# Side-chain swaps in a minibinder against the sigma factor SigZ

The target was RNA polymerase sigma factor SigZ from Flavobacteriaceae, possibly a single domain of it: MELKTHTIWNEYNTEIFFFILKRVKNKDSANEIVQNSFVKIHINLKSLKQVSKVKSWVFQIVRNEIVNFYNQNETISKNYSLENNPILPQVKNDNLCCFDRFINELPEKYKVVIEKIYFESKKSLEVAQELDISLANVKARVRRAKDILKQKLTICCKFYFDKNGKLIGGESNCSVCN

The starting design was a helical minibinder of 78 residues: MSEEEYRELEEAVRSGDPEAALSIAFRQLARIGNEDIFFKFMFKLVLLMRESGEESEREALRAILRIAREAFRRAARQ

Predicted complex (target, then binder):
Amino acid sequence: MELKTHTIWNEYNTEIFFFILKRVKNKDSANEIVQNSFVKIHINLKSLKQVSKVKSWVFQIVRNEIVNFYNQNETISKNYSLENNPILPQVKNDNLCCFDRFINELPEKYKVVIEKIYFESKKSLEVAQELDISLANVKARVRRAKDILKQKLTICCKFYFDKNGKLIGGESNCSVCN
Amino acid sequence: MSEEEYRELEEAVRSGDPEAALSIAFRQLARIGNEDIFFKFMFKLVLLMRESGEESEREALRAILRIAREAFRRAARQ
Repeated sequence: MELKTHTIWNEYNTEIFFFILKRVKNKDSANEIVQNSFVKIHINLKSLKQVSKVKSWVFQIVRNEIVNFYNQNETISKNYSLENNPILPQVKNDNLCCFDRFINELPEKYKVVIEKIYFESKKSLEVAQELDISLANVKARVRRAKDILKQKLTICCKFYFDKNGKLIGGESNCSVCN
Repeated sequence: MSEEEYRELEEAVRSGDPEAALSIAFRQLARIGNEDIFFKFMFKLVLLMRESGEESEREALRAILRIAREAFRRAARQ
């Protein structure tokens, strides 16, 4: 018994649509991607070697069509994402480079405790012993470093901390920070 | 962070779209209102960003997902 395209549609169409809609956030675009995906499902159905793998195979096609959508047209134009790095990630994107710069700009005594605790994975007591300062002093320096970083985030990236410590606002791209 | 936003982040990470994943994670962790979780996330990302190579990038994406799952669980508890 051959697996048919309409069987796949009946089983998966709703799950596929929801999956796509979450990524493109536009019903008309999601419908277009669904249609393009099912064209490719139909064309390539005979190449599916194991019927038990049909779900993963279908969703691979769907993911590829979402990528094609981002690379080609309306969502990409609206989001300006084509001008960014669309294929393989460099973790060094603009959203993070401001924060790394702020860490490098910390006064040395604060920068040292941040680096030892968070980048070298040392416990505060270990850091206190290494720097020959009290544990309380290490904790105070960490707190002060966070306060300085919070100020820089507020000024540069328009992030604000409310009275409950909740971080509000911010832009997805910190290009304003240089 | 809502369940929908967490799923969006998870899918961006799994699809290999790290710019989308970073943008979503940054905005959503900023809204959680837990300063300590936010700073742990940002320091971890800086560490992974300073490392080079594709393995470091994949580890950064997994770290983003792990931190977002934690933040989501705390937000869901009210």

The site centred on a hydrophobic surface formed by target L96, F99, I103, I114, Y118, F119, L149 and L153, extending to F159 and L167. The binder initially covered it with helices 2 and 3 and formed salt bridges to target R23, D100, K146 and K150.

Nothing was measured in a laboratory: the structures and the effect of every swap were computed. Each design was made from, and compared with, the best sequence so far, called the parent sequence.

## M42A

The M42A variant was expected to bind more strongly than the starting design, and it became the parent sequence. Like the methionine, A42 in helix 3 lay against target F99. The binder shifted, bringing its F26 onto that ring as well, while D36 lost its salt bridge to target K146 and L45 left target L96. The smaller side chain may have let the helices settle around target F99.

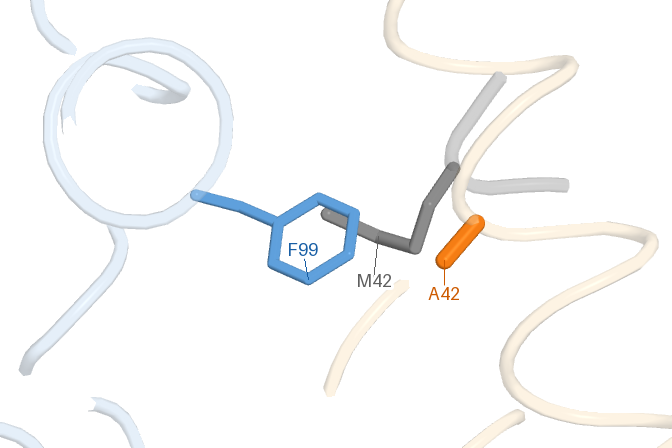
M42A beside target F99, with the old side chain in gray, the new one in orange and the target in blue. Throughout, dashed lines are the polar contacts of just the one model drawn; the text follows the consensus of the predictions, so the two can differ.

## A42L

In the A42L variant, predicted recognition of the target was poorer than in the parent sequence, so alanine stayed. Leucine still touched target F99, but binder F26 lost that ring and binder A30 lost target F159. Alanine had now outperformed two larger hydrophobic residues, suggesting that space here was limited.

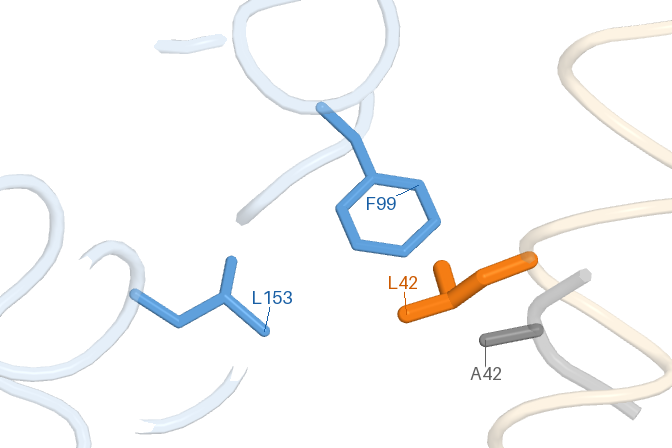
A42L with target F99 and L153.

## F43Y

Once F43Y was made, the binder was predicted to grip more loosely than the parent sequence, and the swap was dropped. Either ring, projecting from helix 3, contacted target F99, I103, I114, Y118, F119 and L149, so the contacts alone did not explain the decline. Burying a hydroxyl in such nonpolar surroundings may have been costly.

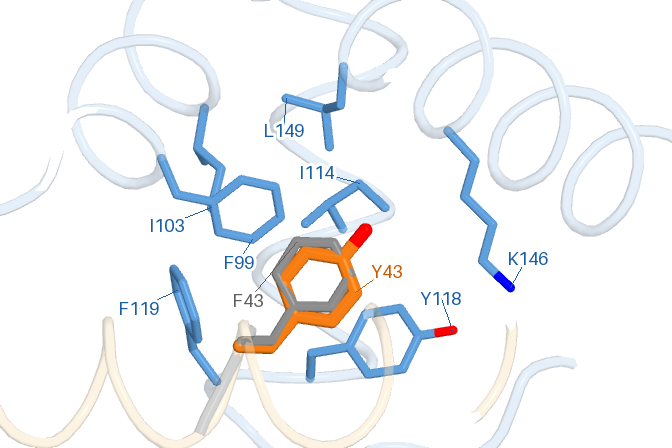
F43Y among target F99, I103, I114, Y118, F119 and L149.

## A30V+F39T

For A30V+F39T, computed binding was far weaker than that of the parent sequence, and neither swap was kept. A30 in helix 2 had rested on target F159 and L167, and F39 in helix 3 on target F99, K146, L149 and K150. The variant could not be placed reliably on the target. Crowding by valine and loss of the aromatic ring were both plausible causes, but could not be separated.

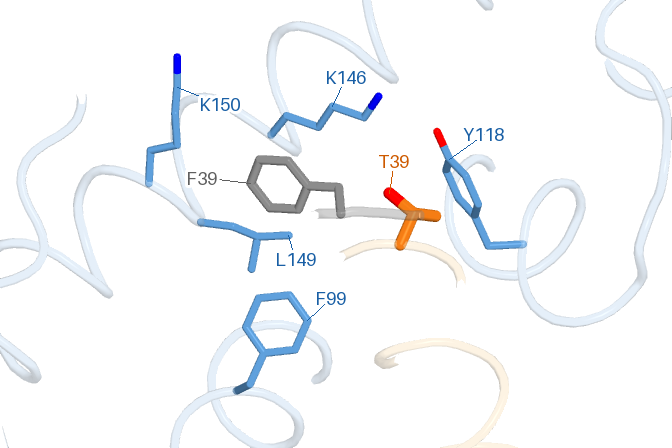
F39T, overlaid on the parent sequence's pose, with target F99, Y118, K146, L149 and K150.

## G33A

Weaker binding than the parent sequence's was expected for G33A, so glycine was retained. This loop residue had only grazed target G165, K166 and L167, yet with alanine no dependable binding arrangement emerged. The turn may have needed backbone angles that favor glycine, or lacked room for a methyl group.

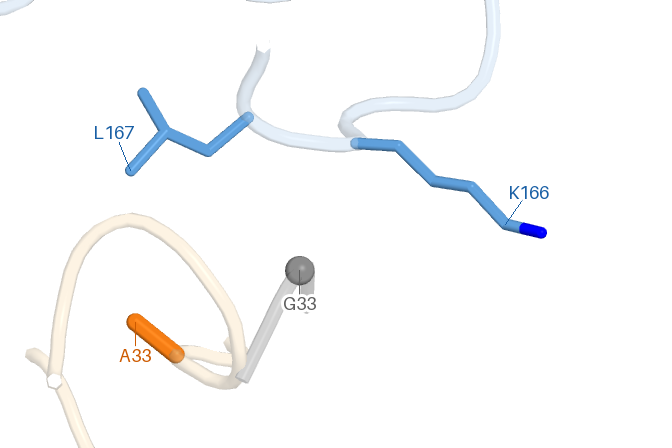
G33A, overlaid on the parent sequence's pose, near target K166 and L167.

## L47K

With L47K, modelled recognition improved, and this design became the parent sequence. Lysine preserved the leucine's contact from helix 3 to target F119. As the binder shifted, its R50 lost a hydrogen bond to target N104 and its E35 approached the like-charged target D147, neither of which explained a gain. Lysine possibly suited an edge position, its methylenes covering the ring while its charge stayed solvated.

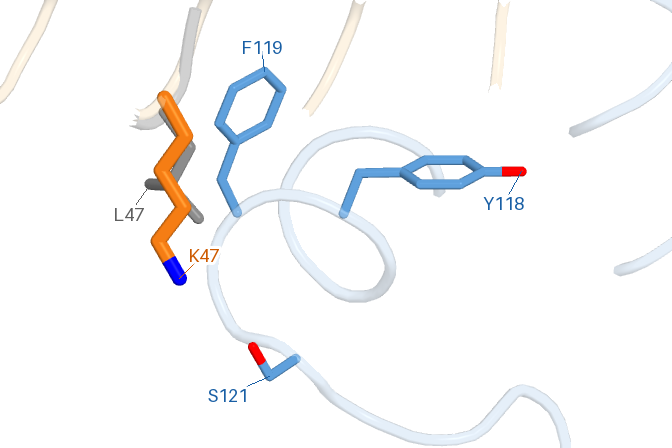
L47K with target Y118, F119 and S121.

## L22Y+R27L

After L22Y+R27L, the predicted grip was tighter than that of the parent sequence, and both helix 2 swaps were carried forward. Y22 lay on target L96, as leucine had. Whereas R27 had merely brushed target G170 and S172, L27 packed against target F159, G170 and E171, and binder F26 gained target L153. Broader nonpolar contact may have helped, although neither swap was tested alone.

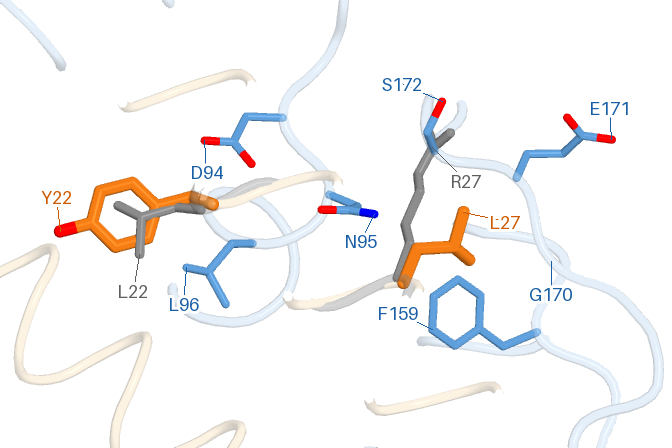
L22Y+R27L with target D94, N95, L96, F159, G170, E171 and S172.

## F39I

The F39I design had far weaker computed binding than the parent sequence and was discarded. Isoleucine kept target F99, K146 and K150 but no longer reached L149. Binder F26 also lost target L153, and binder L27 lost target G170. Hydrophobicity alone was apparently insufficient: a shorter, β-branched residue seemed unable to replace the ring, consistent with the earlier design containing F39T.

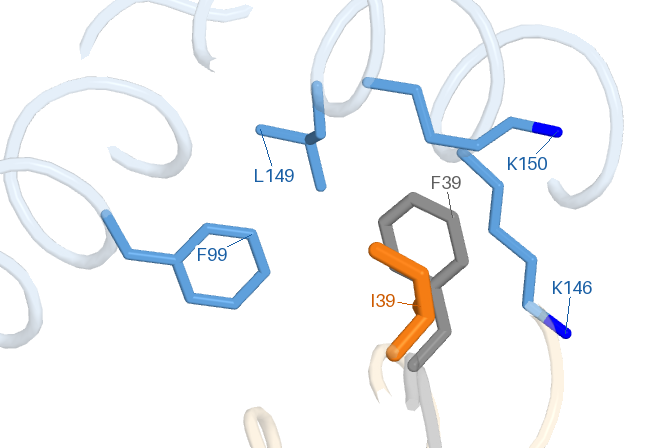
F39I with target F99, K146, L149 and K150.

## F38Y+E54T

F38Y+E54T was expected to bind far more weakly than the parent sequence, and the pair was not kept. The binder adopted a different pose, in which residue 38 of helix 3 exchanged target L153 for F161 and L167. Binder residue 54 made no persistent contact in either form. The added hydroxyl at 38 was therefore the likelier cause, though its effect was not isolated.

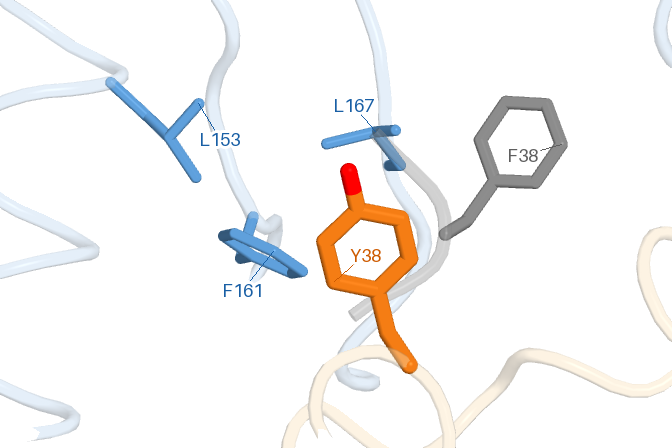
F38Y with target L153, F161 and L167.

## A30P

Predicted recognition was poorer in the A30P variant, leaving the parent sequence unchanged. Alanine's contacts with target F159 and L167 disappeared, and the binder docked differently, with no lasting partner for the proline. Lacking a backbone amide hydrogen, proline may have distorted helix 2.

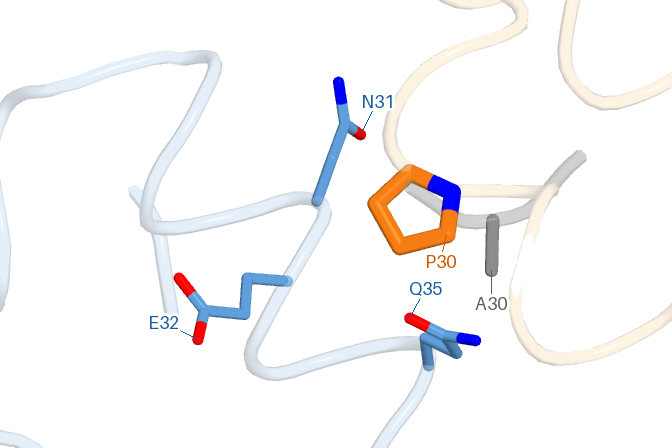
A30P with target N31, E32 and Q35.

## E55L+A60E

With E55L+A60E in place, the binder was predicted to hold the target more tightly, and both swaps entered the parent sequence. E60 in helix 4 formed a salt bridge with target R23, where alanine had made no regular contact. Binder loop residue 55 had no stable partner before or after. The new charge pair was a plausible explanation, but an indirect contribution from L55 remained possible.

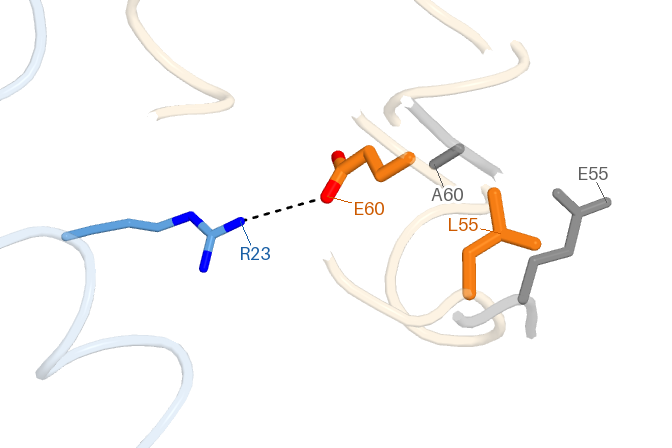
E55L+A60E with target R23.

## F26Q

For F26Q, modelled binding was weaker than that of the parent sequence, so phenylalanine stayed. Its ring had spanned target N95, L96, F99, L153 and F159. Glutamine kept only target N95 and L96, hydrogen-bonding to the latter's backbone. Binder E19 also lost target R23, and binder K47 lost a hydrogen bond to the backbone of target F119. The new polar bond apparently could not repay the lost packing.

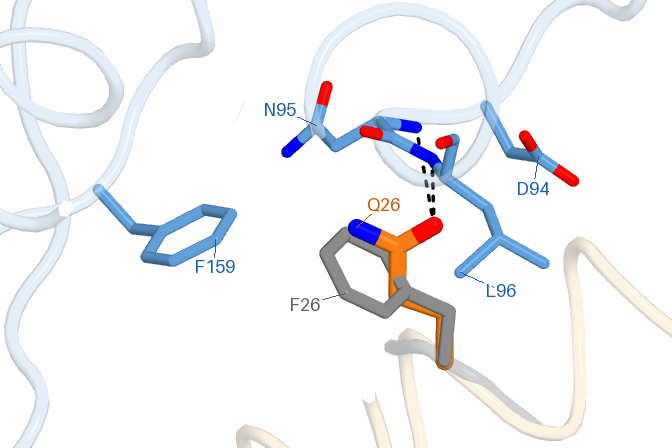
F26Q with target D94, N95, L96 and F159.

## E19D+E57L

Far weaker binding than the parent sequence's was expected for E19D+E57L, and both swaps were dropped. E19 in helix 2 had lain against target R23 and V91 and formed a salt bridge with the arginine, whereas D19 only skimmed target K22. Binder residue 57 lost its faint contact with that lysine, and the bridge from E60 to target R23 broke. Aspartate may have been too short despite its matching charge, although E57L could also have contributed.

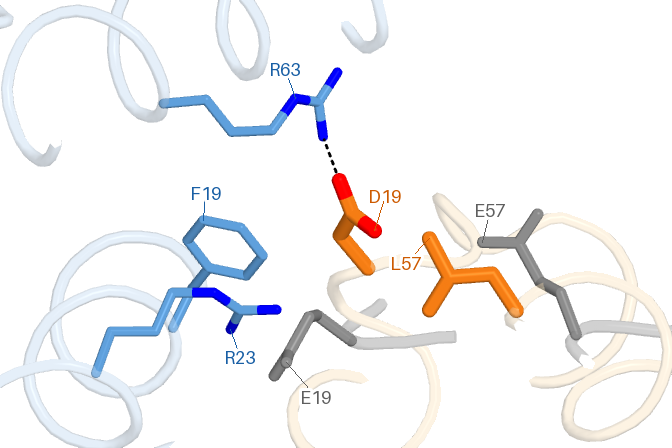
E19D+E57L with target F19, R23 and R63.

## L45G

In the L45G variant, computed recognition was far poorer than in the parent sequence, so leucine was retained. It had packed against target L96, which glycine scarcely reached. Binder K47 lost its hydrogen bond to target F119, and contacts from binder E19 and E60 to target R23 were lost too. Glycine probably both removed nonpolar surface and destabilized helix 3.

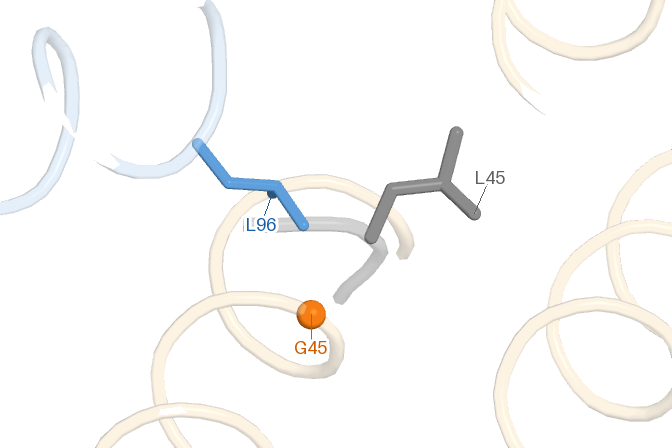
L45G with target L96.

## E5R

Once E5R was made, the predicted grip was about as tight as that of the parent sequence, and the swap was not adopted. Neither residue at this helix 1 position engaged the target consistently. Binder L27 lost target F159 and E60 lost its bridge to target R23 without evident cost, which cautioned against treating either contact as essential.

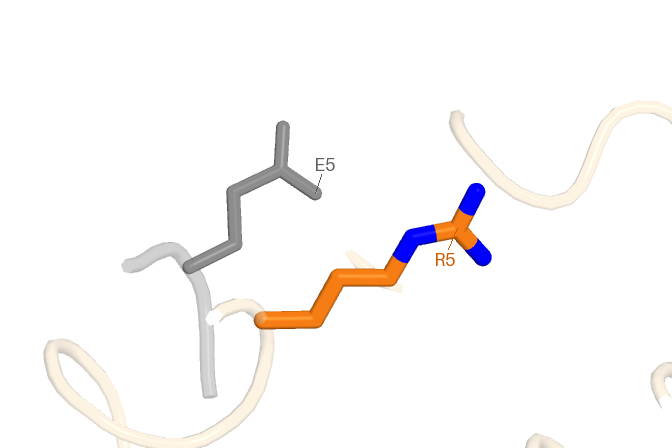
E5R, with no target residue near enough to be drawn.

## P18V+R31S

For P18V+R31S, modelled binding was on par with that of the parent sequence, which stayed unchanged. In helix 2, residue 18 remained without a regular partner, while S31 came into marginal contact with target K166 and L167. Binder D36 gained a salt bridge to target K146 and binder F38 lost target L167, changes that were perhaps minor or offsetting.

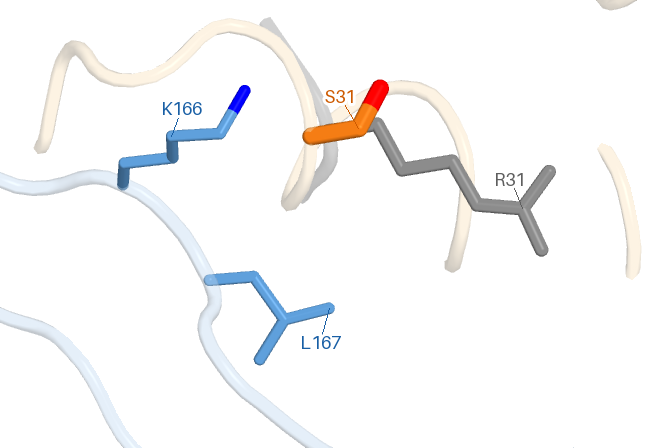
R31S with target K166 and L167.

## The resulting design and the target's preferences

The best design carried L22Y+R27L+M42A+L47K+E55L+A60E and, with a confidently modelled interface, was predicted to bind far better than the start: MSEEEYRELEEAVRSGDPEAAYSIAFLQLARIGNEDIFFKFAFKLVKLMRESGELSEREELRAILRIAREAFRRAARQ

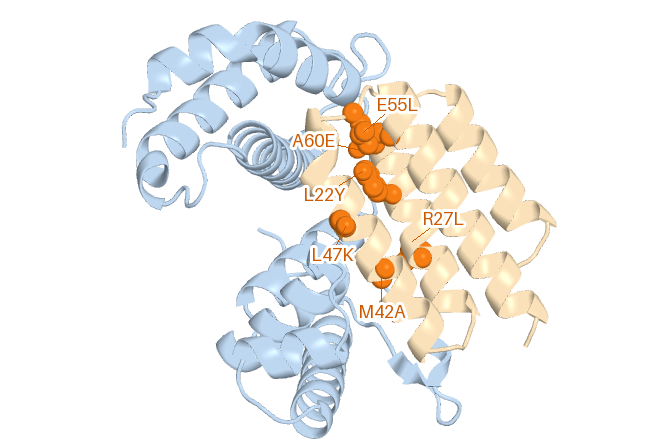
The whole complex, with the target in pale blue, the binder in pale orange and the side chains that differ from the start as orange spheres.

The predictions favored an aromatic core around target F99, built from binder F26, F39 and F43, with F38 beside it on target L153 and L167. They favored small residues nearby, namely alanine at binder positions 30 and 42 and glycine at 33, and a leucine at 45 against target L96. Binder V46 and M49 completed the nonpolar face but were never varied.

Around this core, the favored binder placed Y22 on target L96, L27 on target F159 and K47 on target F119, with glutamates at 19 and 60 facing target R23. Of these, only K47 was tested by a single swap. Binder E35 and R50, also unvaried, supplied complementary charges to target K150 and to target D100 and E115, respectively.

The predictions disfavored designs that added hydroxyls to the core rings, replaced those rings with smaller or polar side chains, enlarged positions 30, 33 or 42, or shortened the acid at 19. They likewise argued against putting proline or glycine at helical positions that touch the target.